# Sequence variants of a helical minibinder against a chalcone isomerase domain-containing protein

The target was a chalcone isomerase domain-containing protein from Pseudomonadaceae, possibly shown as a single domain. The binder was a 72-residue minibinder. Structures and binding outcomes alike were computed, by a model that judges predicted interfaces; nothing was measured.

Target sequence: MMRAWRSTVVRWLWLLVLFSTTASAGWQEALPNARLLGSGEFTWFGFKVYSARLWSPEKSLRADTPFALELTYRRTISREDLVQTSLEEIQRLSGAGVSPAQLKDWQAQMQRAFVDVEPGQRITGVFLPGRGVQFFVDQRLQHVVDDEAFARAFFAIWLDSRTRNPQLRAQLLGR

Starting binder sequence: MMSLEEAREKIIEAVYALDEAIEILEEIKEELEEEGPEDEDAAEMIEDISEAIRKIYKAEKPLFKALGVKAP

Backbone model:
């Protein structure tokens, strides 16, 4: 009889509707109403290493403006190399203004915040003035660093006027 | 004897060749995905190609390190 056939079809349609909604909160919950300020690519010897996007709820960055820096990697890079390179740039930009004890702590924080990356994976740092930085790997909150001095030193890698890539800085800032 | 600068130039050439291989493999994968999902042999080939691409990117990692890449 046709009755059992109709019941089966209706139950399958219900299951399809239930599985079609996914909500990914990610870094956007930490920084609602963010808009894209600018984007660019980091290259090395012409090779694309990552793309970068800078997001903020405000149209321009001031010292107390929250923002998110979203990196989409295009190469396989180890966690250790990401940490080491970041630490080296922080040391270059901060100089004697950062103590050996701070550097040791900041290295440990980055070791928790970063992962081995493959092409297409993202690491997003959300700067929260007066607090520090939240790190996301794709949509997952990976690590929170409640140290504003670290957060400012870290984002200086891209945003300080002494960055190694002034073109990327200009692109991120929408200039 | 080969200088370090000559060695770096050849490493750059090797990375370009690996990138070209990746592009070819990505094109094959894209074409197989566009033509239909139901062929089990095509699905297996897509998986094998994807694994090869991941391994090529992994092999590039020490080459970029030899070139002195700084990517925070």
């Amino acid at each position: 009889m046709m009755r059992a056939w109709r019941s089966t079809v209706v139950r399958w349609l219900w299951l399809l509707v239930l599985f079609s909604t996914t909500a990914s909160a990610g870094w956007q919950e930490a920084l609602p109403n963010a808009r894209l300020l600018g984007s660019g690519e980091f290259t090395w010897f012409g090779f694309k290493v990552y793309s970068a996007r800078l997001w903020s709820p405000e149209k321009s960055l001031r010292a107390d403006t929250p923002f998110a820096l979203e990196l989409t990697y295009r190469r396989t890079i180890s966690r250790e190399d990401l940490v080491q390179t970041s630490l080296e740039e922080i040391q270059r930009l901060s100089g004697a203004g950062v103590s050996p004890a701070q550097l040791k702590d900041w290295q440990a924080q980055m070791q928790r915040a970063f992962v081995d990356v493959e092409p297409g994976q993202r690491i997003t740092g959300v700067f929260l003035p007066g607090r520090g930085v939240q790190f996301f790997v794709d949509q997952r909150l990976q690590h929170v660093v409640d140290d504003e001095a670290f957060a400012r030193a870290f984002f200086a890698i891209w945003l300080d006027s002494r960055t190694r890539n002034p073109q990327l800085r200009a692109q991120l800032l929408g200039r | 004897m080969m200088s370090l600068e000559e060695a770096r130039e050849k490493i750059i050439e090797a990375v370009y060749a690996l990138d070209e291989a990746i592009e070819i493999l990505e094109e094959i994968k894209e074409e197989l995905e566009e033509e239909g999902p139901e062929d089990e042999d095509a699905a297996e080939m897509i998986e094998d190609i994807s694994e090869a691409i991941r391994k090529i990117y992994k092999a590039e990692k020490p080459l970029f390190k030899a070139l002195g890449v700084k990517a925070p």

## The site and the starting interface

The target site combined an aromatic, greasy strand region (Phe42, Trp44, Phe47, Val49, Tyr50) and neighbouring Phe45 with a charged rim that included Arg75, Asp81 and Glu88. Helical residues Thr85, Ser86, Phe154, Ile157 and Trp158 lined another part.

In the starting model, binder helix 1 placed Ile12, Val15 and Tyr16 against target Phe47, with Ile12 also meeting Phe45. In helix 2, binder Phe64 lay against Phe47 and Arg75, and Leu67 against Phe45. Binder Asp19 and Glu60 formed salt bridges with Arg75, Lys65 with Asp81, and Lys70 with Glu88. The C-terminal loop put Val69 on Trp44, Ala71 on Phe42, and Pro72 beside Thr85, Ser86, Ile157 and Trp158.

Each variant below was compared with the template, meaning the best design up to that point.

## F64H/K65M

Under F64H/K65M, affinity for the target was predicted to go down sharply, and the template stayed as it was. Both swaps were in helix 2. Phe64 had covered target Phe47 and Arg75, while Lys65 had paired with Asp81. The variant's interface was not modelled reliably, so its new contacts are unknown. One likely factor is that methionine carries no charge to pair with Asp81, but the two swaps were not separated.

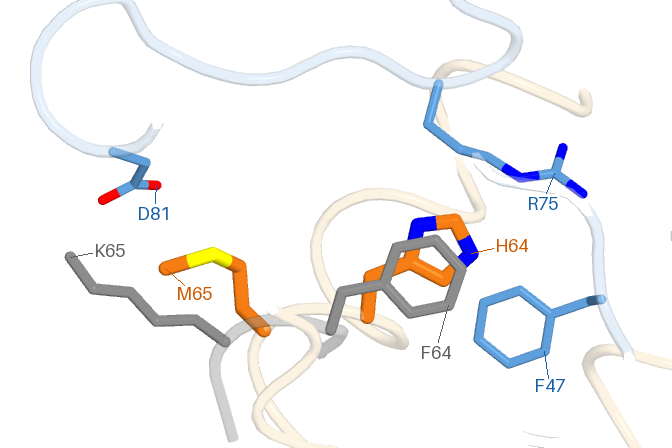
Close-up of F64H/K65M near target Phe47, Arg75 and Asp81, with the old side chains in gray, the new ones in orange and the target's residues in blue. These views use one predicted model apiece and draw its polar contacts as dashes; the text goes by what most predictions agree on, which may be fewer bonds.

## V69M/A71M

Against the template, the V69M/A71M variant lost heavily on predicted affinity and was not kept. In the C-terminal loop, Val69 had rested on target Trp44 and Ala71 on Phe42. No trustworthy interface was predicted for the pair of methionines. Their extra length may have been hard to fit where two small side chains had sat, though the variant cannot say which swap mattered more.

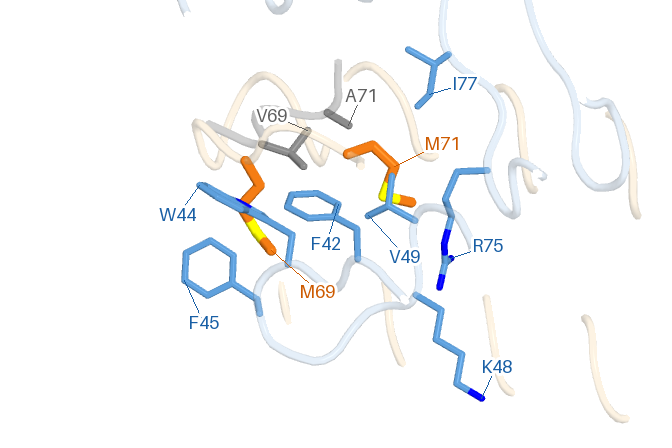
Close-up of V69M/A71M laid onto the earlier design's pose, with target Phe42, Trp44 and Ile77 among the residues drawn.

## V69P/K70M

According to the prediction, the V69P/K70M variant bound the target about as well as the template, which was retained. Pro69 made only loose contact with target Trp44 and Glu88. Met70 gave up the lysine's salt bridge with Glu88 and its contact with Thr85, but settled against Phe42, Trp44 and Val49. Elsewhere, binder Phe64 gained Trp44 and Pro72 gained Glu89, while Pro72 lost its backbone hydrogen bond to Tyr73. The new hydrophobic contacts may have offset the lost charge pair.

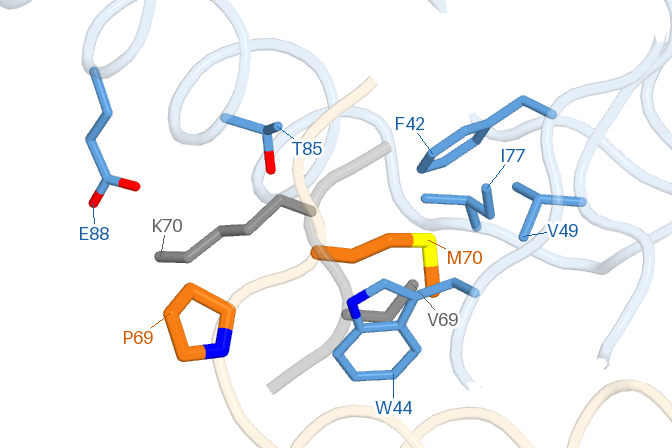
Close-up of V69P/K70M near target Phe42, Trp44, Val49, Thr85 and Glu88.

## L67E

Introducing L67E was predicted to lower binding to the target by a large margin, so Leu67 remained. This helix 2 leucine had sat against target Phe45. The glutamate variant gave no dependable interface to inspect. A plausible reason for the loss is that a negative charge replaced a greasy side chain facing an aromatic one.

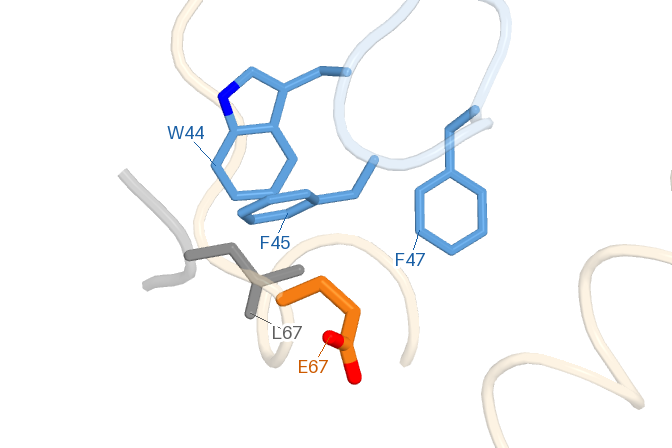
Close-up of L67E near target Trp44, Phe45 and Phe47.

## Y16R/E33Q

After Y16R/E33Q, the binder showed a predicted gain in affinity over the template, and both swaps were carried forward. In helix 1, Tyr16 had touched target Phe47 and its side chain had hydrogen-bonded to the backbone of Phe45. Arg16 kept the Phe47 contact but not that hydrogen bond. Residue 33 had no steady target contact before or after. The contacts therefore do not explain the gain, and it cannot be assigned to either swap.

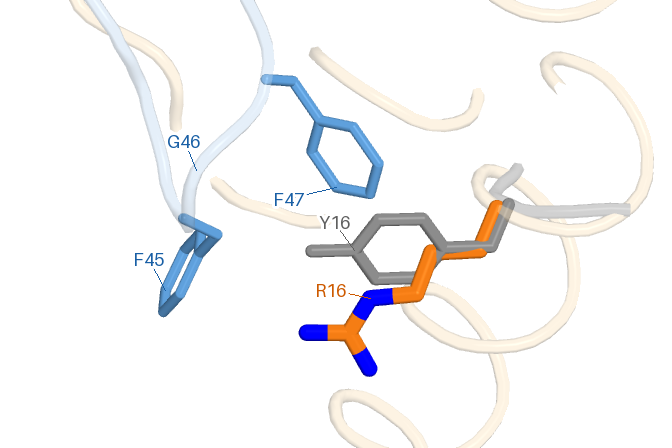
Close-up of Y16R near target Phe45, Gly46 and Phe47.

## V69H

Introduced into the binder, V69H gave a predicted affinity that was compromised, and Val69 was kept. The loop valine had lain against target Trp44; His69 held that contact and added Val49. More contact thus did not mean better predicted binding. Histidine's greater polarity may have suited these hydrophobic neighbours less well than valine did.

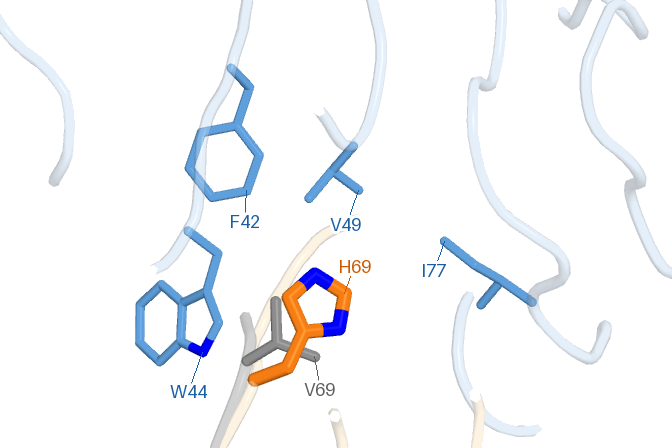
Close-up of V69H near target Phe42, Trp44, Val49 and Ile77.

## E60D/F64T

Under E60D/F64T, predicted affinity fell by a large margin, and neither swap was kept. Both positions are in helix 2. Asp60 preserved the salt bridge with target Arg75, whereas Thr64 kept Phe47 but lost Arg75. The whole pose also shifted. Arg16 gained a side-chain hydrogen bond to the backbone of Phe45, Asp19 gained one to the backbone of Lys48, and Glu23 formed a salt bridge with Lys48. In exchange, Lys61 lost Ile77, and Lys65 lost both its contact and its salt bridge with Asp81. Threonine's smaller, non-aromatic side chain may have anchored the helix poorly, but the swaps were tested together.

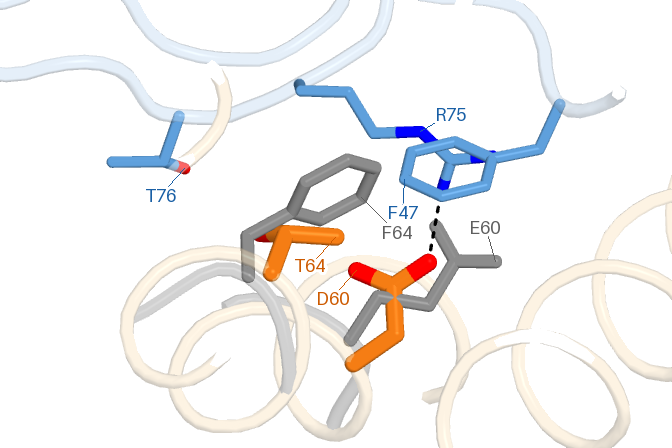
Close-up of E60D/F64T, with the old binder laid onto the new pose, near target Phe47, Arg75 and Thr76.

## P72V

Against the template, the P72V variant won on predicted affinity and became the new template. At the binder's C-terminus, Val72 retained everything Pro72 had done: the backbone hydrogen bond to target Tyr73 and the contacts with Thr85, Ser86, Ile157 and Trp158. The only listed change was a new contact between binder Lys70 and target Arg164. Valine evidently suited this largely hydrophobic pocket, but the contacts do not show why it was preferred to proline.

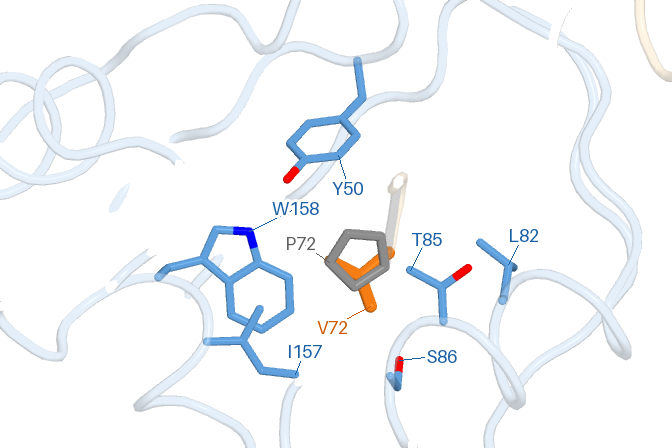
Close-up of P72V near target Tyr50, Leu82, Thr85, Ser86, Ile157 and Trp158.

## A71M

According to the prediction, the A71M variant bound the target worse than the template, and Ala71 was retained. The loop alanine had touched target Phe42; Met71 turned to Ile77 instead. Lys70 gained Thr85, but Lys65 lost its packing against Asp81, and the backbone hydrogen bonds from Leu67 to Trp44 and from Val72 to Tyr73 disappeared. The larger side chain probably disturbed its neighbours more than its new contact repaid.

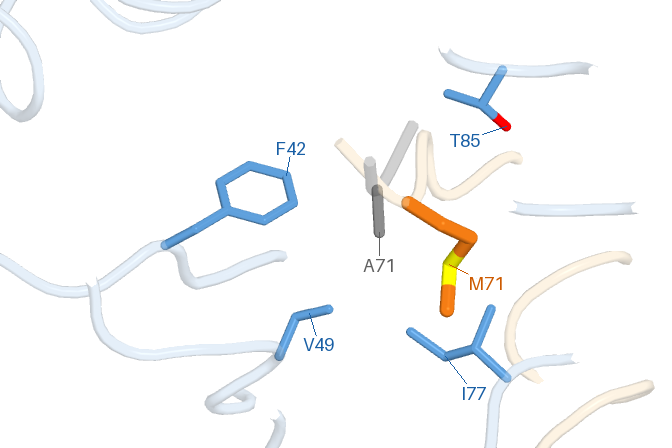
Close-up of A71M near target Phe42, Val49, Ile77 and Thr85.

## E27D

Introducing E27D was predicted to leave binding to the target essentially intact, and the template did not change. Position 27, in helix 1, had no steady contact with the target as either glutamate or aspartate. The swap also preserved the negative charge, so little effect would be expected.

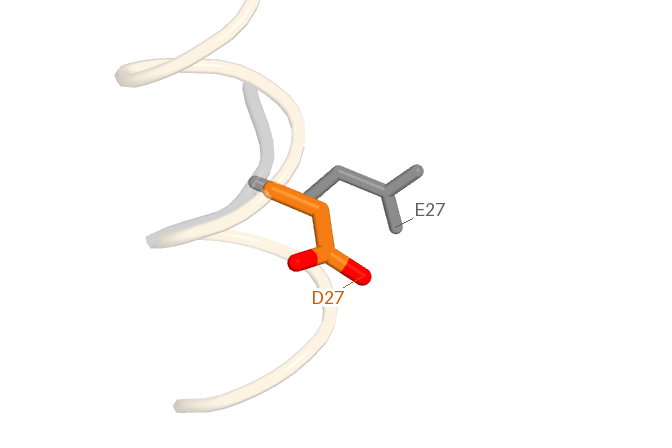
Close-up of E27D, with no target residue close enough to be drawn.

## Y57I/F64D

After Y57I/F64D, the binder showed a large predicted loss in affinity relative to the template, and both swaps were dropped. In helix 2, Ile57 kept Tyr57's contact with target Pro119 but lost Arg75. Asp64 gained a salt bridge with Arg75 but no longer touched Phe47. Binder Leu67 and Val69 moved onto Phe47, and Glu23 paired with Lys48, while Arg16 lost Phe47 and Lys65 lost Asp81 entirely. The new charge pair apparently did not make up for the combined losses.

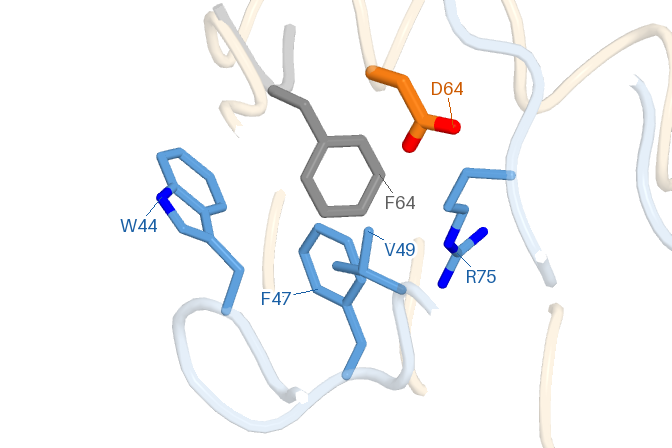
Close-up of F64D, from the Y57I/F64D variant, near target Trp44, Phe47, Val49 and Arg75.

## K58I/K61A

Introduced into the binder, K58I/K61A gave a predicted affinity that was improved, and both swaps entered the template. In helix 2, residue 58 made only marginal contact with target Thr76 as either lysine or isoleucine. Lys61 had lain against Thr76 and Ile77; Ala61 kept only a slight touch on Thr76. Direct contact thus shrank while the prediction improved, which the contacts do not explain. The two swaps were not separated.

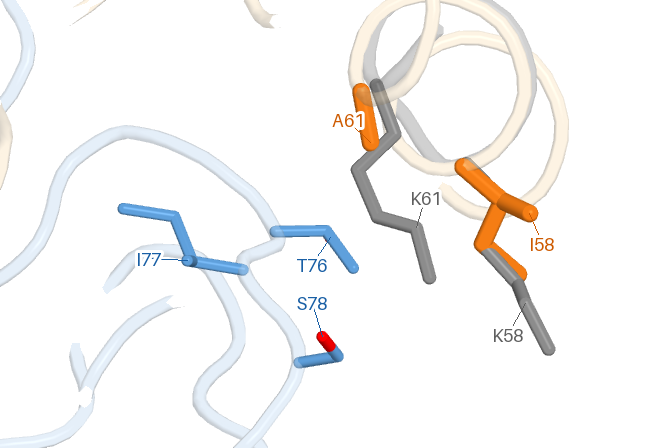
Close-up of K58I/K61A near target Thr76, Ile77 and Ser78.

## F64Y

Under F64Y, predicted affinity dropped by a large margin, and Phe64 stayed. Tyr64 kept the contacts with target Phe47 and Arg75 and even added a hydrogen bond to Arg75. Elsewhere, Val72 lost Phe154. Since the aromatic ring was preserved, the likeliest culprit is the added polar hydroxyl, though the contacts alone do not account for so large a loss.

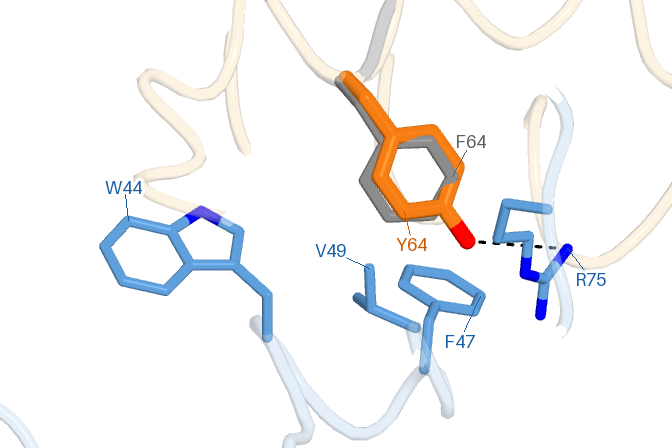
Close-up of F64Y near target Trp44, Phe47, Val49 and Arg75.

## Y57I

Against the template, the Y57I variant lost on predicted affinity, and Tyr57 was retained. This helix 2 tyrosine had touched target Arg75 and Pro119; Ile57 reached only Pro119. Losing the aromatic side chain's contact with Arg75 is a reasonable explanation. Here the swap was tested alone, so the loss belongs to position 57.

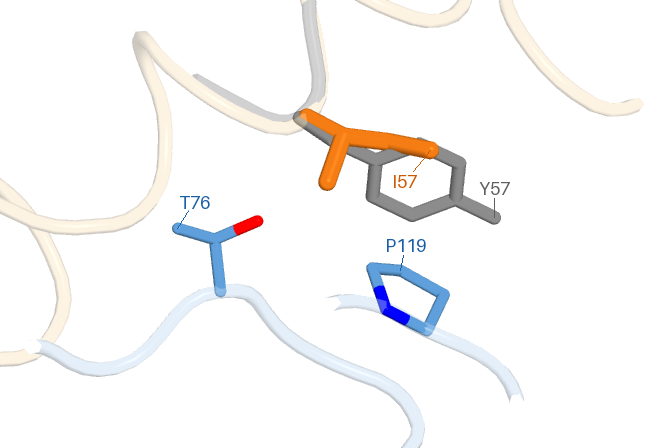
Close-up of Y57I, with the old binder laid onto the new pose, near target Thr76 and Pro119.

## I12V/V72L

According to the prediction, the I12V/V72L variant bound the target no differently, to any clear degree, from the template, which was left unchanged. Val12, in helix 1, kept Ile12's contacts with target Phe45 and Phe47. Leu72 held the backbone hydrogen bond to Tyr73 and added one to Thr85. Its side chain touched Ile77 and Thr85 but left Ser86, Phe154, Ile157 and Trp158. Binder Phe64 also gained Trp44. All the swapped side chains were hydrophobic, which may be why the result was so even.

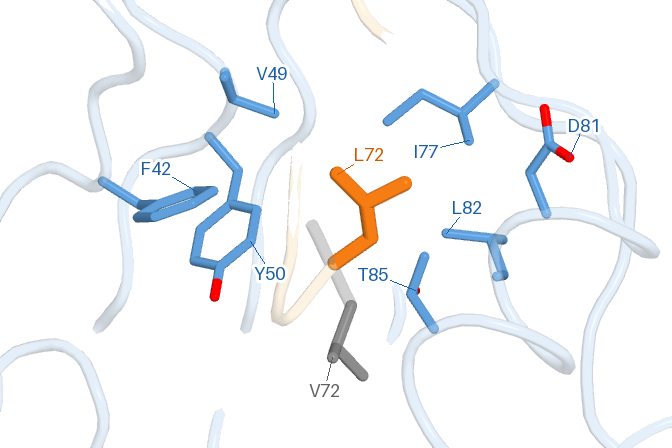
Close-up of V72L, from the I12V/V72L variant, near target Tyr50, Ile77, Leu82 and Thr85.

## L67W

Introducing L67W was predicted to lower binding to the target greatly, and Leu67 was kept. Leucine had touched target Phe45 while its backbone hydrogen-bonded to Trp44. Trp67 lost both interactions and lay against Trp44 instead; Lys70 gained Thr85. Tryptophan is hydrophobic, so its bulk is the more likely problem.

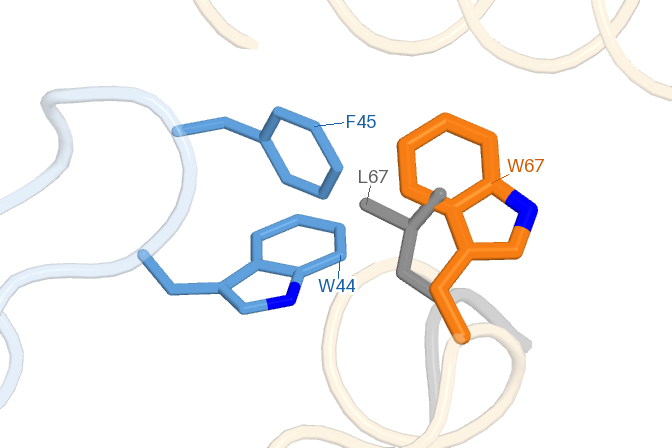
Close-up of L67W near target Trp44 and Phe45.

## L67R

After L67R, the binder showed a large predicted loss in affinity relative to the template, which again kept Leu67. Arg67 likewise lost Phe45 and the backbone hydrogen bond to Trp44, touching Trp44 instead. Ala71 gained Ile77 and Thr85, but Val72 lost its backbone hydrogen bond to Tyr73 and its contacts with Ser86 and Phe154. A long, charged side chain appears poorly matched to this greasy spot.

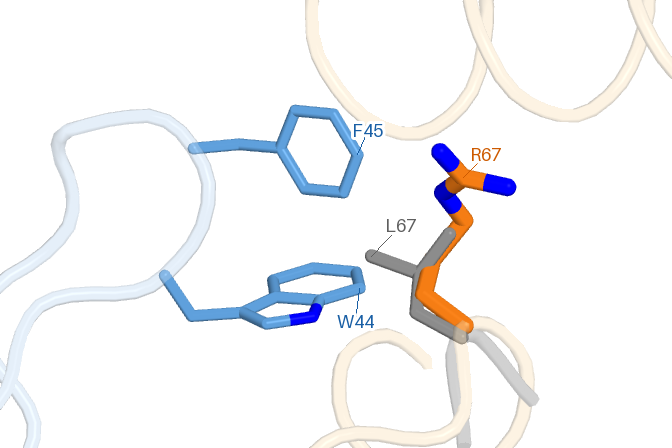
Close-up of L67R near target Trp44 and Phe45.

## The resulting design

The best design overall was the template carrying Y16R/E33Q, P72V and K58I/K61A. It was predicted to bind far better than the starting design, with a confidently modelled interface.

Final binder sequence: MMSLEEAREKIIEAVRALDEAIEILEEIKEELQEEGPEDEDAAEMIEDISEAIRKIYIAEAPLFKALGVKAV

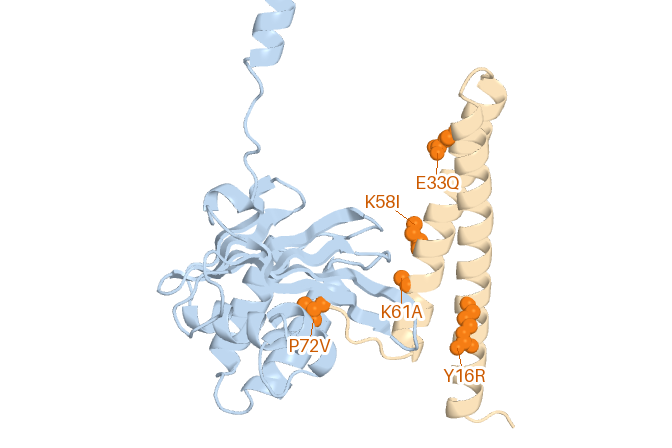
The whole final complex, with the target in pale blue, the binder in pale orange and the side chains that differ from the start as orange spheres.

## What this target wants from a binder

The predictions favored phenylalanine at binder position 64, against target Phe47 and Arg75. Tyrosine alone was much worse, as were variants containing histidine, threonine or aspartate there, although those included a second swap. Leucine was favored at position 67, beside Phe45: glutamate, tryptophan and arginine each brought a large predicted loss.

At position 57, tyrosine was preferred to isoleucine. In the loop, small alanine suited position 71 better than methionine, and valine suited position 69 better than histidine. Proline at 69 was tolerated only alongside K70M. The C-terminal position favored valine over proline; leucine held level when paired with I12V.

Charge appeared useful at the rim, where Asp19 and Glu60 met Arg75, Lys65 met Asp81 and Lys70 met Glu88. These pairs were never cleanly tested alone, and K70M was tolerated alongside V69P. The gains with Y16R/E33Q and K58I/K61A also remain shared within each pair.

The predictions therefore favor keeping the hydrophobic core at 64 and 67 intact, avoiding polar or charged replacements there and extra bulk at 67 and 71, and not treating an added hydrogen bond or salt bridge as a substitute for that fit.